# Shaping a minibinder against cytidylate kinase

The target surface under this binder includes a hydrophobic patch rich in isoleucine, an aromatic patch, a cluster of arginines and a glycine-rich loop. It belongs to cytidylate kinase from an unclassified Lachnospiraceae bacterium, and the binder is a helical miniprotein of 63 residues. Structures and binding effects here are computed predictions, not experimental findings.

Target sequence: MKIITLSREYGAGGHSIGTEVAKRLGIEFYDKDIIAGVARESGIDESLIASKGEEISTAESIIRAITPISYDQKDLIFETERNVIIDIAKKGPCVILGRCADILLKEAGLDTLNVFLYADTASRMKRVGELIGSDNEALIQKTIKKRDHDRHSYYTYFTYQKWGDYKNYNLMLDTGALGYEKCIDIICEAAKN

Starting binder: SKKEIIKEMTKEELNILSKVLIKLGPDFVPLDIAEVVYEQLKEKNAPQYEEFKVFYLALKNDD

Each candidate is made from the best design so far and compared with it. Mutated residues always belong to the binder, and the partners they touch belong to the target.

## 1. Phe28Trp + Val29Thr + Leu57Val + Asn61Phe

Phe28 rests against the target's Lys74, Tyr154 and Phe158, Val29 hydrogen-bonds through its backbone to Lys32, Leu57 touches Ile132, and Asn61 hydrogen-bonds to the Leu131 backbone. What happens when all four change?

Result: The candidate ranks far lower and cannot be placed reliably on the target. No single mutation can be blamed.

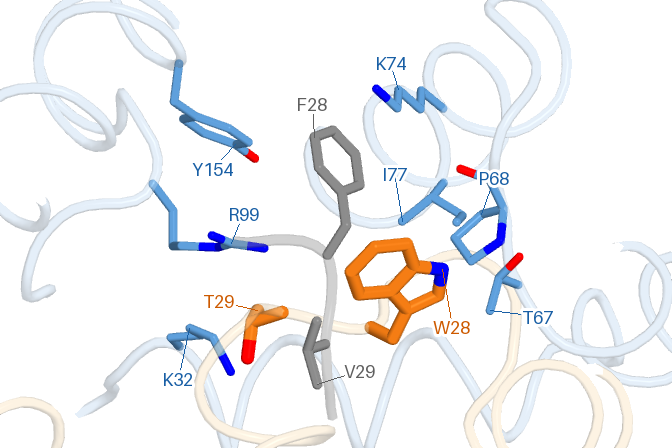
Phe28Trp and Val29Thr laid onto the earlier pose, with old side chains gray, new ones orange, and target residues including Lys32, Lys74 and Tyr154 blue. In every panel, a dashed line is a polar contact in that particular model; the text goes by what most predictions agree on, which may be fewer bonds.

## 2. Lys2Gln

Lys2, in the first helix, leans on the target's Ile66. How does an uncharged glutamine compare?

Result: Predicted affinity is about the same. Gln2 lies against Ile49 instead, and the positive charge appears dispensable.

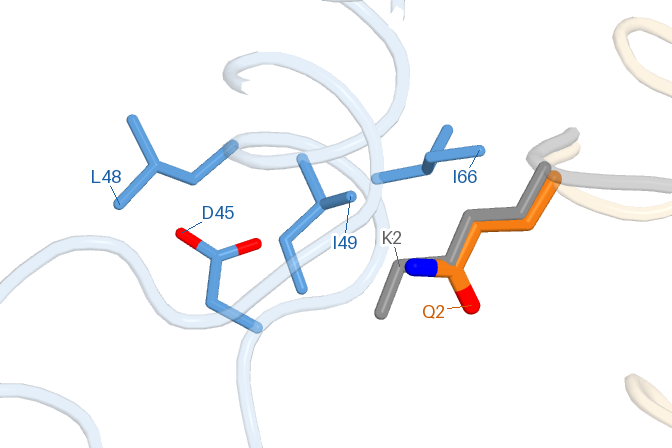
Lys2Gln with target residues Ile49 and Ile66.

## 3. Lys2Arg + Met9Trp + Val20Met + Ile22Asp

Lys2, Met9 and Val20 meet the target's Ile66, Ile62 and Ile63 respectively, while Ile22 grazes Lys146. What do three larger side chains and an acid do?

Result: The ranking holds roughly steady. Trp9 and Met20 keep the same partners, Asp22 stays peripheral, and Arg2 sits against the similarly charged Arg40. The effects may be small or may cancel.

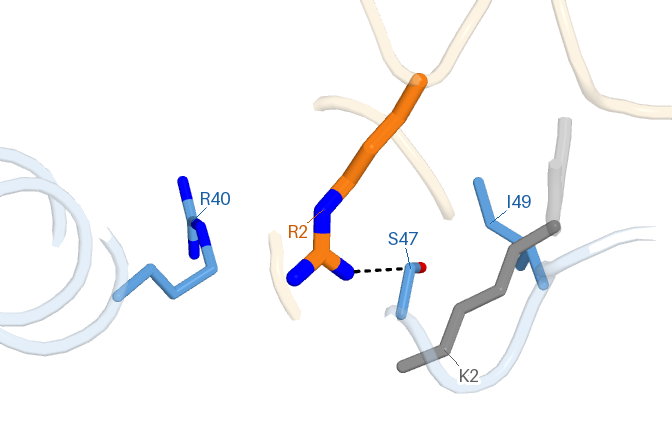
Lys2Arg near target Arg40 and Ile49, with the old binder laid onto the new pose.

## 4. Lys2Ile

Lys2 touches a hydrophobic partner, the target's Ile66. What if it becomes hydrophobic too?

Result: The modelled interface is essentially unchanged. Ile2 also rests on Ile66, apparently offering little beyond what lysine's carbon chain supplies.

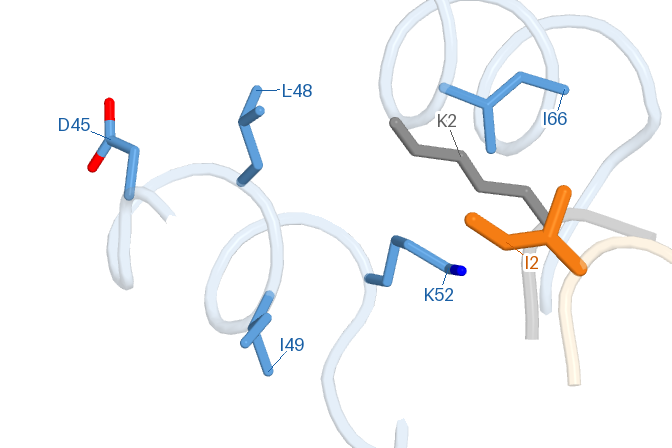
Lys2Ile beside target Ile49 and Ile66.

## 5. Asp27Tyr + Asn61Phe

Asp27, in the central loop, forms a salt bridge with the target's Arg99 and touches Tyr154, while Asn61, in the tail, hydrogen-bonds to Leu131. How do aromatic rings fare here?

Result: Predicted affinity is far lower, and no dependable pose emerges. Neither ring can reproduce the polar interaction it replaces, so either mutation could be responsible.

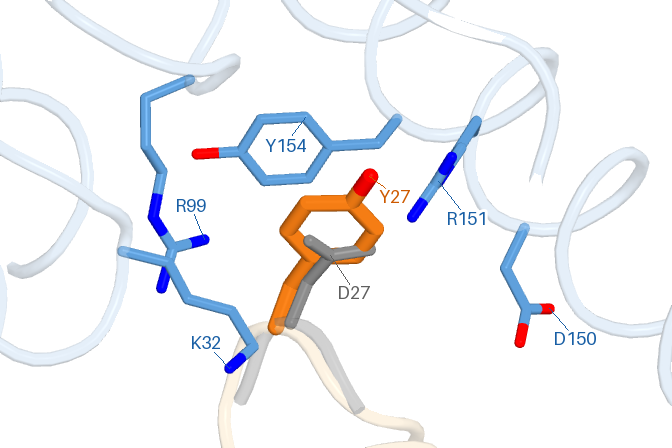
Asp27Tyr with target Arg99 and Tyr154.

## 6. Ile5Val + Phe28Tyr

Ile5, in the first helix, contacts the target's Ile66, and Phe28 sits among Lys74, Tyr154 and Phe158. What comes of trimming one and adding a hydroxyl to the other?

Result: The modelled interface improves, and both mutations are carried forward. Val5 only brushes Ile62, while Tyr28 keeps the ring's partners. Elsewhere, binder Ala58 gains packing and a backbone hydrogen bond with target Tyr10. Tyrosine may suit a partly polar site, but the two contributions cannot be separated.

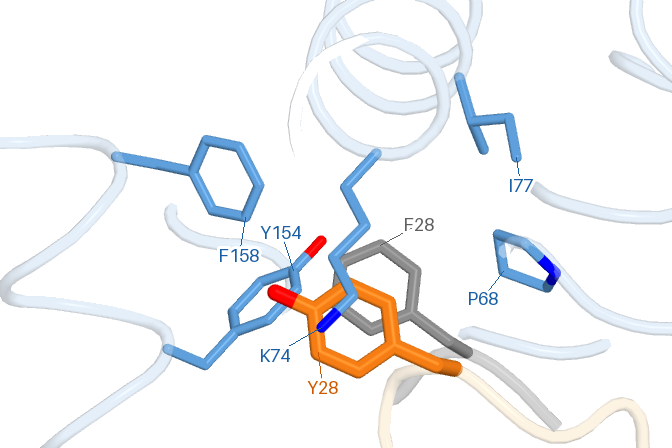
Phe28Tyr among target Lys74, Tyr154 and Phe158.

## 7. Leu59Phe

Leu59, in the fourth helix, scarcely reaches the target's Lys32 and Arg147. Does a ring make a difference?

Result: This candidate ranks about level and is not kept. Phe59 settles against Lys32, but binder Leu24 loses its contact with target Pro68, perhaps offsetting the gain.

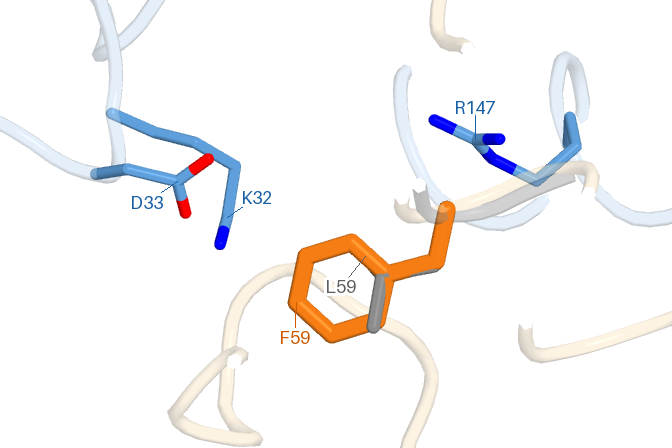
Leu59Phe near target Lys32 and Arg147.

## 8. Ile16Ser

Ile16, in the second helix, lies against the target's Ile63. What follows when it becomes small and polar?

Result: Predicted affinity hardly moves, and isoleucine stays. Ser16 only skims Ile63, which suggests that this contact contributes little.

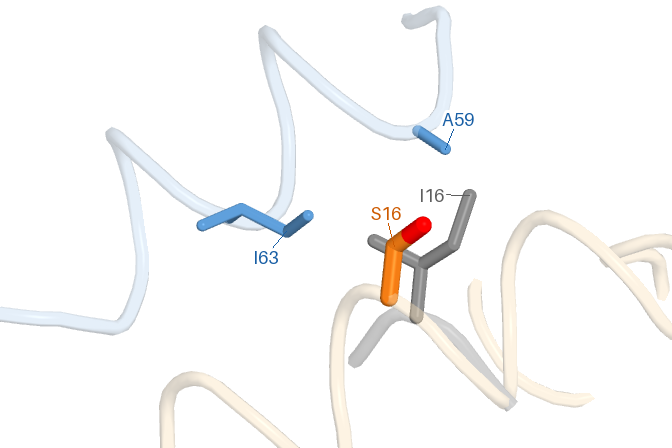
Ile16Ser beside target Ala59 and Ile63.

## 9. Tyr28Leu

Tyr28 spans the target's Lys74, Tyr154 and Phe158. How does a nonaromatic hydrophobe compare?

Result: Predicted affinity is lower. Leu28 keeps Lys74 and Tyr154 but misses Phe158, and binder Lys2 and Leu17 lose contact with target Ile66. A broad, flat ring probably covers the aromatic patch better.

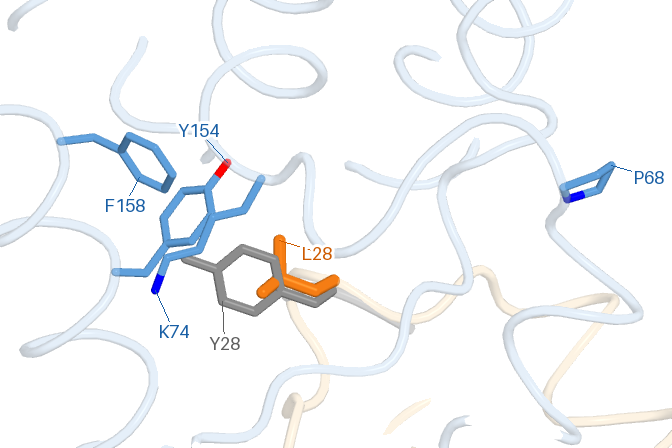
Tyr28Leu with target Lys74, Tyr154 and Phe158.

## 10. Ala58Asn

Ala58, in the fourth helix, touches the target's Tyr10 and hydrogen-bonds to it through the binder backbone. What does an amide side chain bring?

Result: The modelled interface deteriorates sharply, although Asn58 both touches and hydrogen-bonds to Tyr10. The contacts do not explain the drop. Possibly, removing water from the amide costs more than its bond repays.

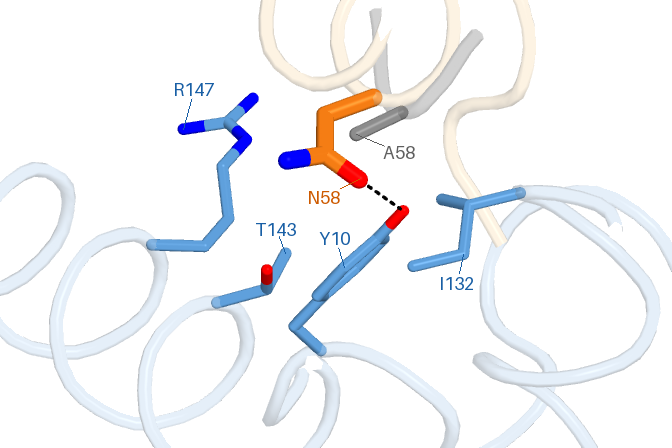
Ala58Asn near target Tyr10, Ile132 and Arg147.

## 11. Met9Val + Leu24Ala + Tyr28Lys + Asn61Asp

Met9 touches the target's Ile62, Leu24 meets Thr67 and Pro68, Tyr28 covers the aromatic patch beside Lys74, and Asn61 bonds to Leu131. What do two smaller side chains and two new charges do?

Result: The design ranks far lower, with no trustworthy placement. Replacing a ring with a positive charge near Lys74 is one plausible cause, though any of the mutations may contribute.

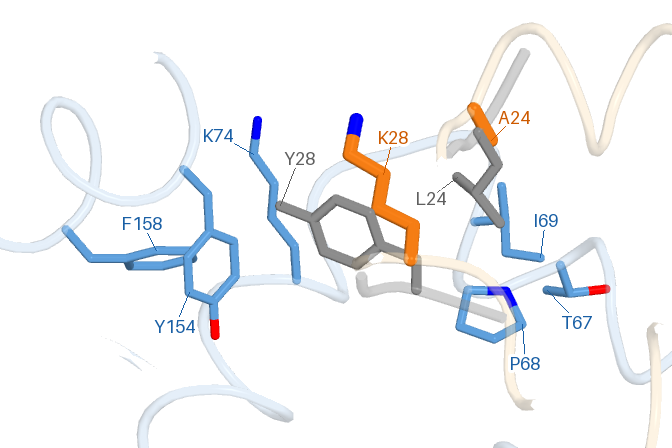
Tyr28Lys and Leu24Ala with target Thr67, Pro68, Lys74 and Phe158.

## 12. Leu24His + Asp27Glu + Tyr28Asp + Leu59Ser

Leu24 rests on the target's Thr67 and Pro68, Asp27 pairs with Arg99, Tyr28 covers the aromatic patch, and Leu59 grazes Lys32 and Arg147. How does a more polar set perform?

Result: Predicted affinity is much lower. His24 hydrogen-bonds to Thr67 and Ser59 to Arg147, and Glu27 preserves the salt bridge. Asp28, however, makes only glancing contact with Ile66 and Tyr154. Lost aromatic packing is a likely contributor, though it is not isolated here.

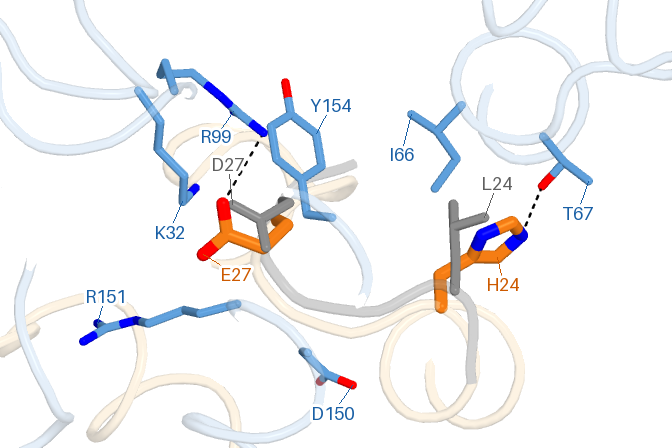
Asp27Glu and Leu24His with target Ile66, Thr67 and Arg99.

## 13. Leu31Trp

Leu31, in the third helix, touches the target's Asp33 and makes a backbone hydrogen bond to it. What is the effect of extra bulk?

Result: The candidate ranks lower. Trp31 still touches Asp33, but the hydrogen bond disappears, as does the one from binder Val29 to target Lys32. The large ring may displace this stretch of backbone.

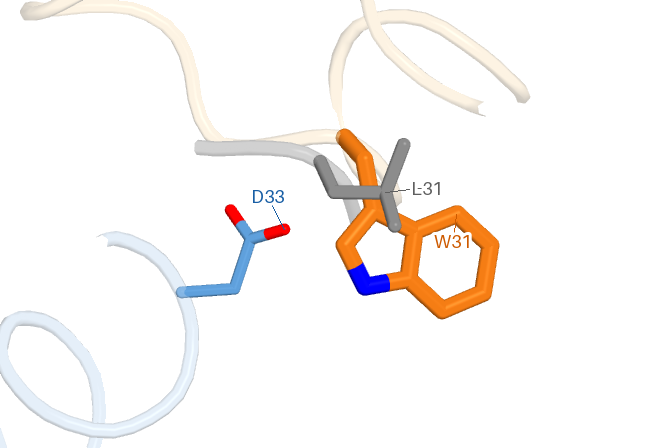
Leu31Trp beside target Asp33.

## 14. Asp27Tyr

Asp27 engages the target's Arg99 through both charge and backbone, and lies against Tyr154. What does tyrosine do as the only mutation?

Result: The modelled interface deteriorates severely, leaving no reliable pose. This mutation is damaging even without Asn61Phe, probably because the arginine-rich site favors a compact negative group.

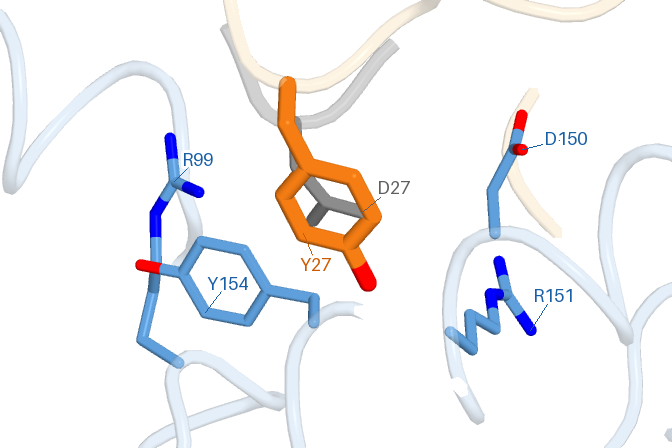
Asp27Tyr among target Arg99, Arg151 and Tyr154.

## 15. Ala58Tyr

Ala58 sits against the target's Tyr10 with just a methyl side chain. What if it carries a ring of its own?

Result: Predicted affinity is far lower, and the binder's position becomes uncertain. The space beside Tyr10 is probably too tight for tyrosine.

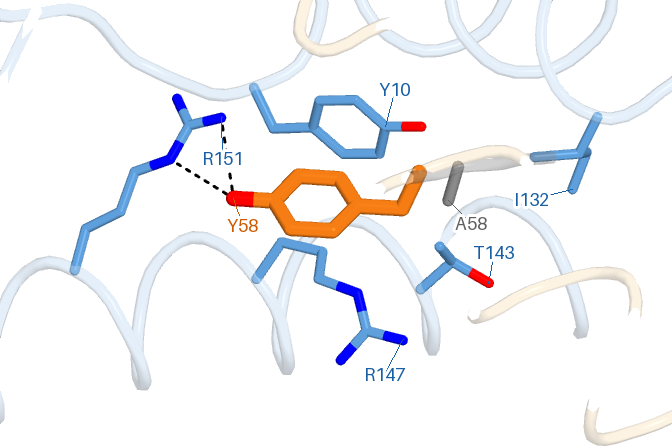
Ala58Tyr with target Tyr10, Ile132 and Arg147.

## 16. Ala58Val

Ala58 has its packing contact and backbone hydrogen bond with the target's Tyr10. How does a branched valine fare?

Result: Predicted affinity is higher, and Val58 is carried forward. It gives up the hydrogen bond but nestles against both Tyr10 and Arg147. Binder Asp27 gains a salt bridge to Arg147, and binder Asp62 gains backbone hydrogen bonds to target Arg8 and Arg151. Valine seems to fill the space without asparagine's polarity or tyrosine's bulk.

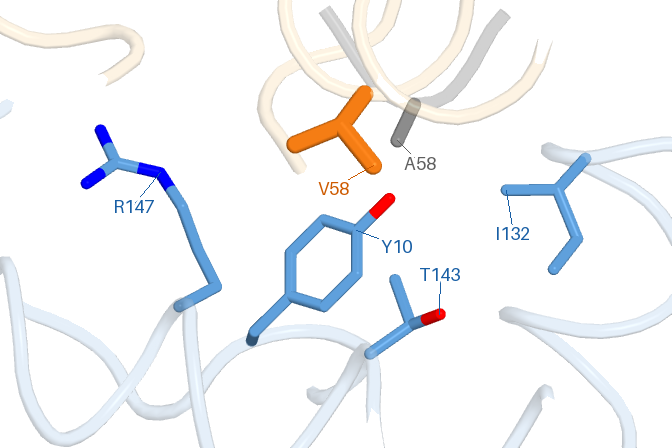
Ala58Val near target Tyr10, Thr143 and Arg147.

## 17. Lys2Leu + Asn15Asp + Val20Ser + Pro30Asn

In the best design so far, Lys2 and Asn15 have no consistent partner, Val20 brushes the target's Ile66, and Pro30 grazes Arg40. What happens when these lightly engaged positions change together?

Result: The candidate ranks higher, and all four mutations are kept. Leu2 tucks against Glu46, Ile56 and Ile62. Ser20, in the second helix, hydrogen-bonds to Thr67, and Asn30, in the central loop, to Arg40 and Asp45. Asp15 still lacks a partner. Added packing and hydrogen bonding may both help, but no mutation can take the credit alone.

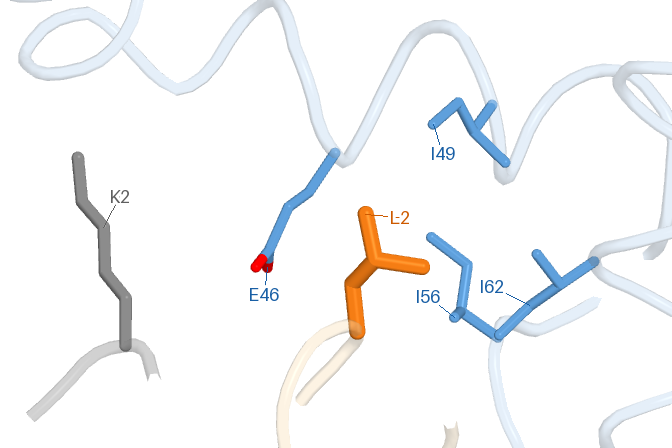
Lys2Leu with target Glu46, Ile56 and Ile62, the old binder laid onto the new pose.

## 18. Asp62Ser

Asp62, in the tail, forms salt bridges with the target's Arg8, Arg147 and Arg151. How does a neutral hydroxyl compare?

Result: The modelled interface deteriorates, so aspartate stays. Ser62 retains only a backbone hydrogen bond to Arg8, suggesting that negative charge matters in this arginine cluster.

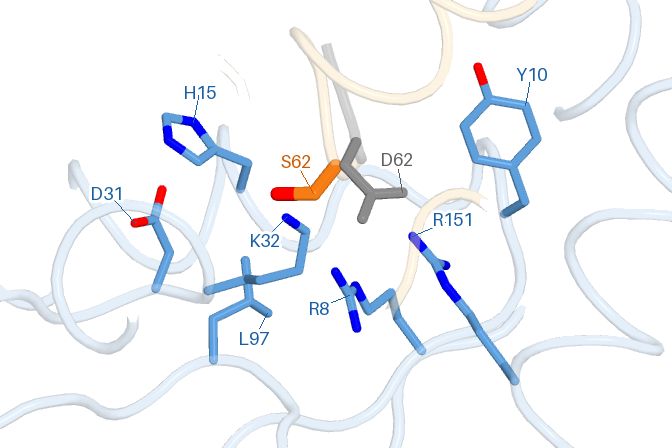
Asp62Ser near target Arg8 and Arg151.

## What this target wants from a binder

The best design overall is candidate 17, which ranks far higher than the start and has a confidently predicted interface. It carries Lys2Leu + Ile5Val + Asn15Asp + Val20Ser + Phe28Tyr + Pro30Asn + Ala58Val.

Final binder: SLKEVIKEMTKEELDILSKSLIKLGPDYVNLDIAEVVYEQLKEKNAPQYEEFKVFYLVLKNDD

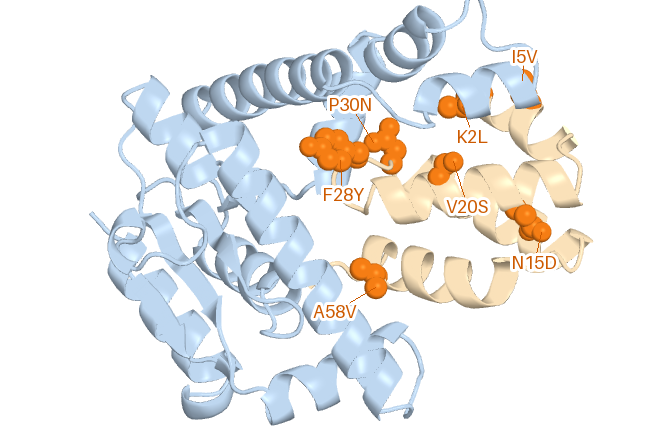
The whole final complex, with the target pale blue, the binder pale orange and side chains that differ from the start as orange spheres.

The predictions favor acidic side chains at binder positions 27 and 62, facing the target's arginines, and an aromatic ring at 28 that reaches target Tyr154 and Phe158. At binder position 58 they favor a small hydrophobe, with valine the best of those tried. Binder Asp63 engages the glycine-rich loop and target Arg127, although no mutation tests its importance.

Binder Leu2, Ser20 and Asn30 add contacts but are supported only as part of a group. Positions 2, 16 and 59 appear tolerant of substitution.

The predictions disfavor removing the charge at 27 or 62, losing the ring at 28, placing tryptophan at 31, and putting an amide or a large ring at 58. New hydrogen bonds alone do not ensure higher predicted affinity, so each side chain should also match its site in size and polarity.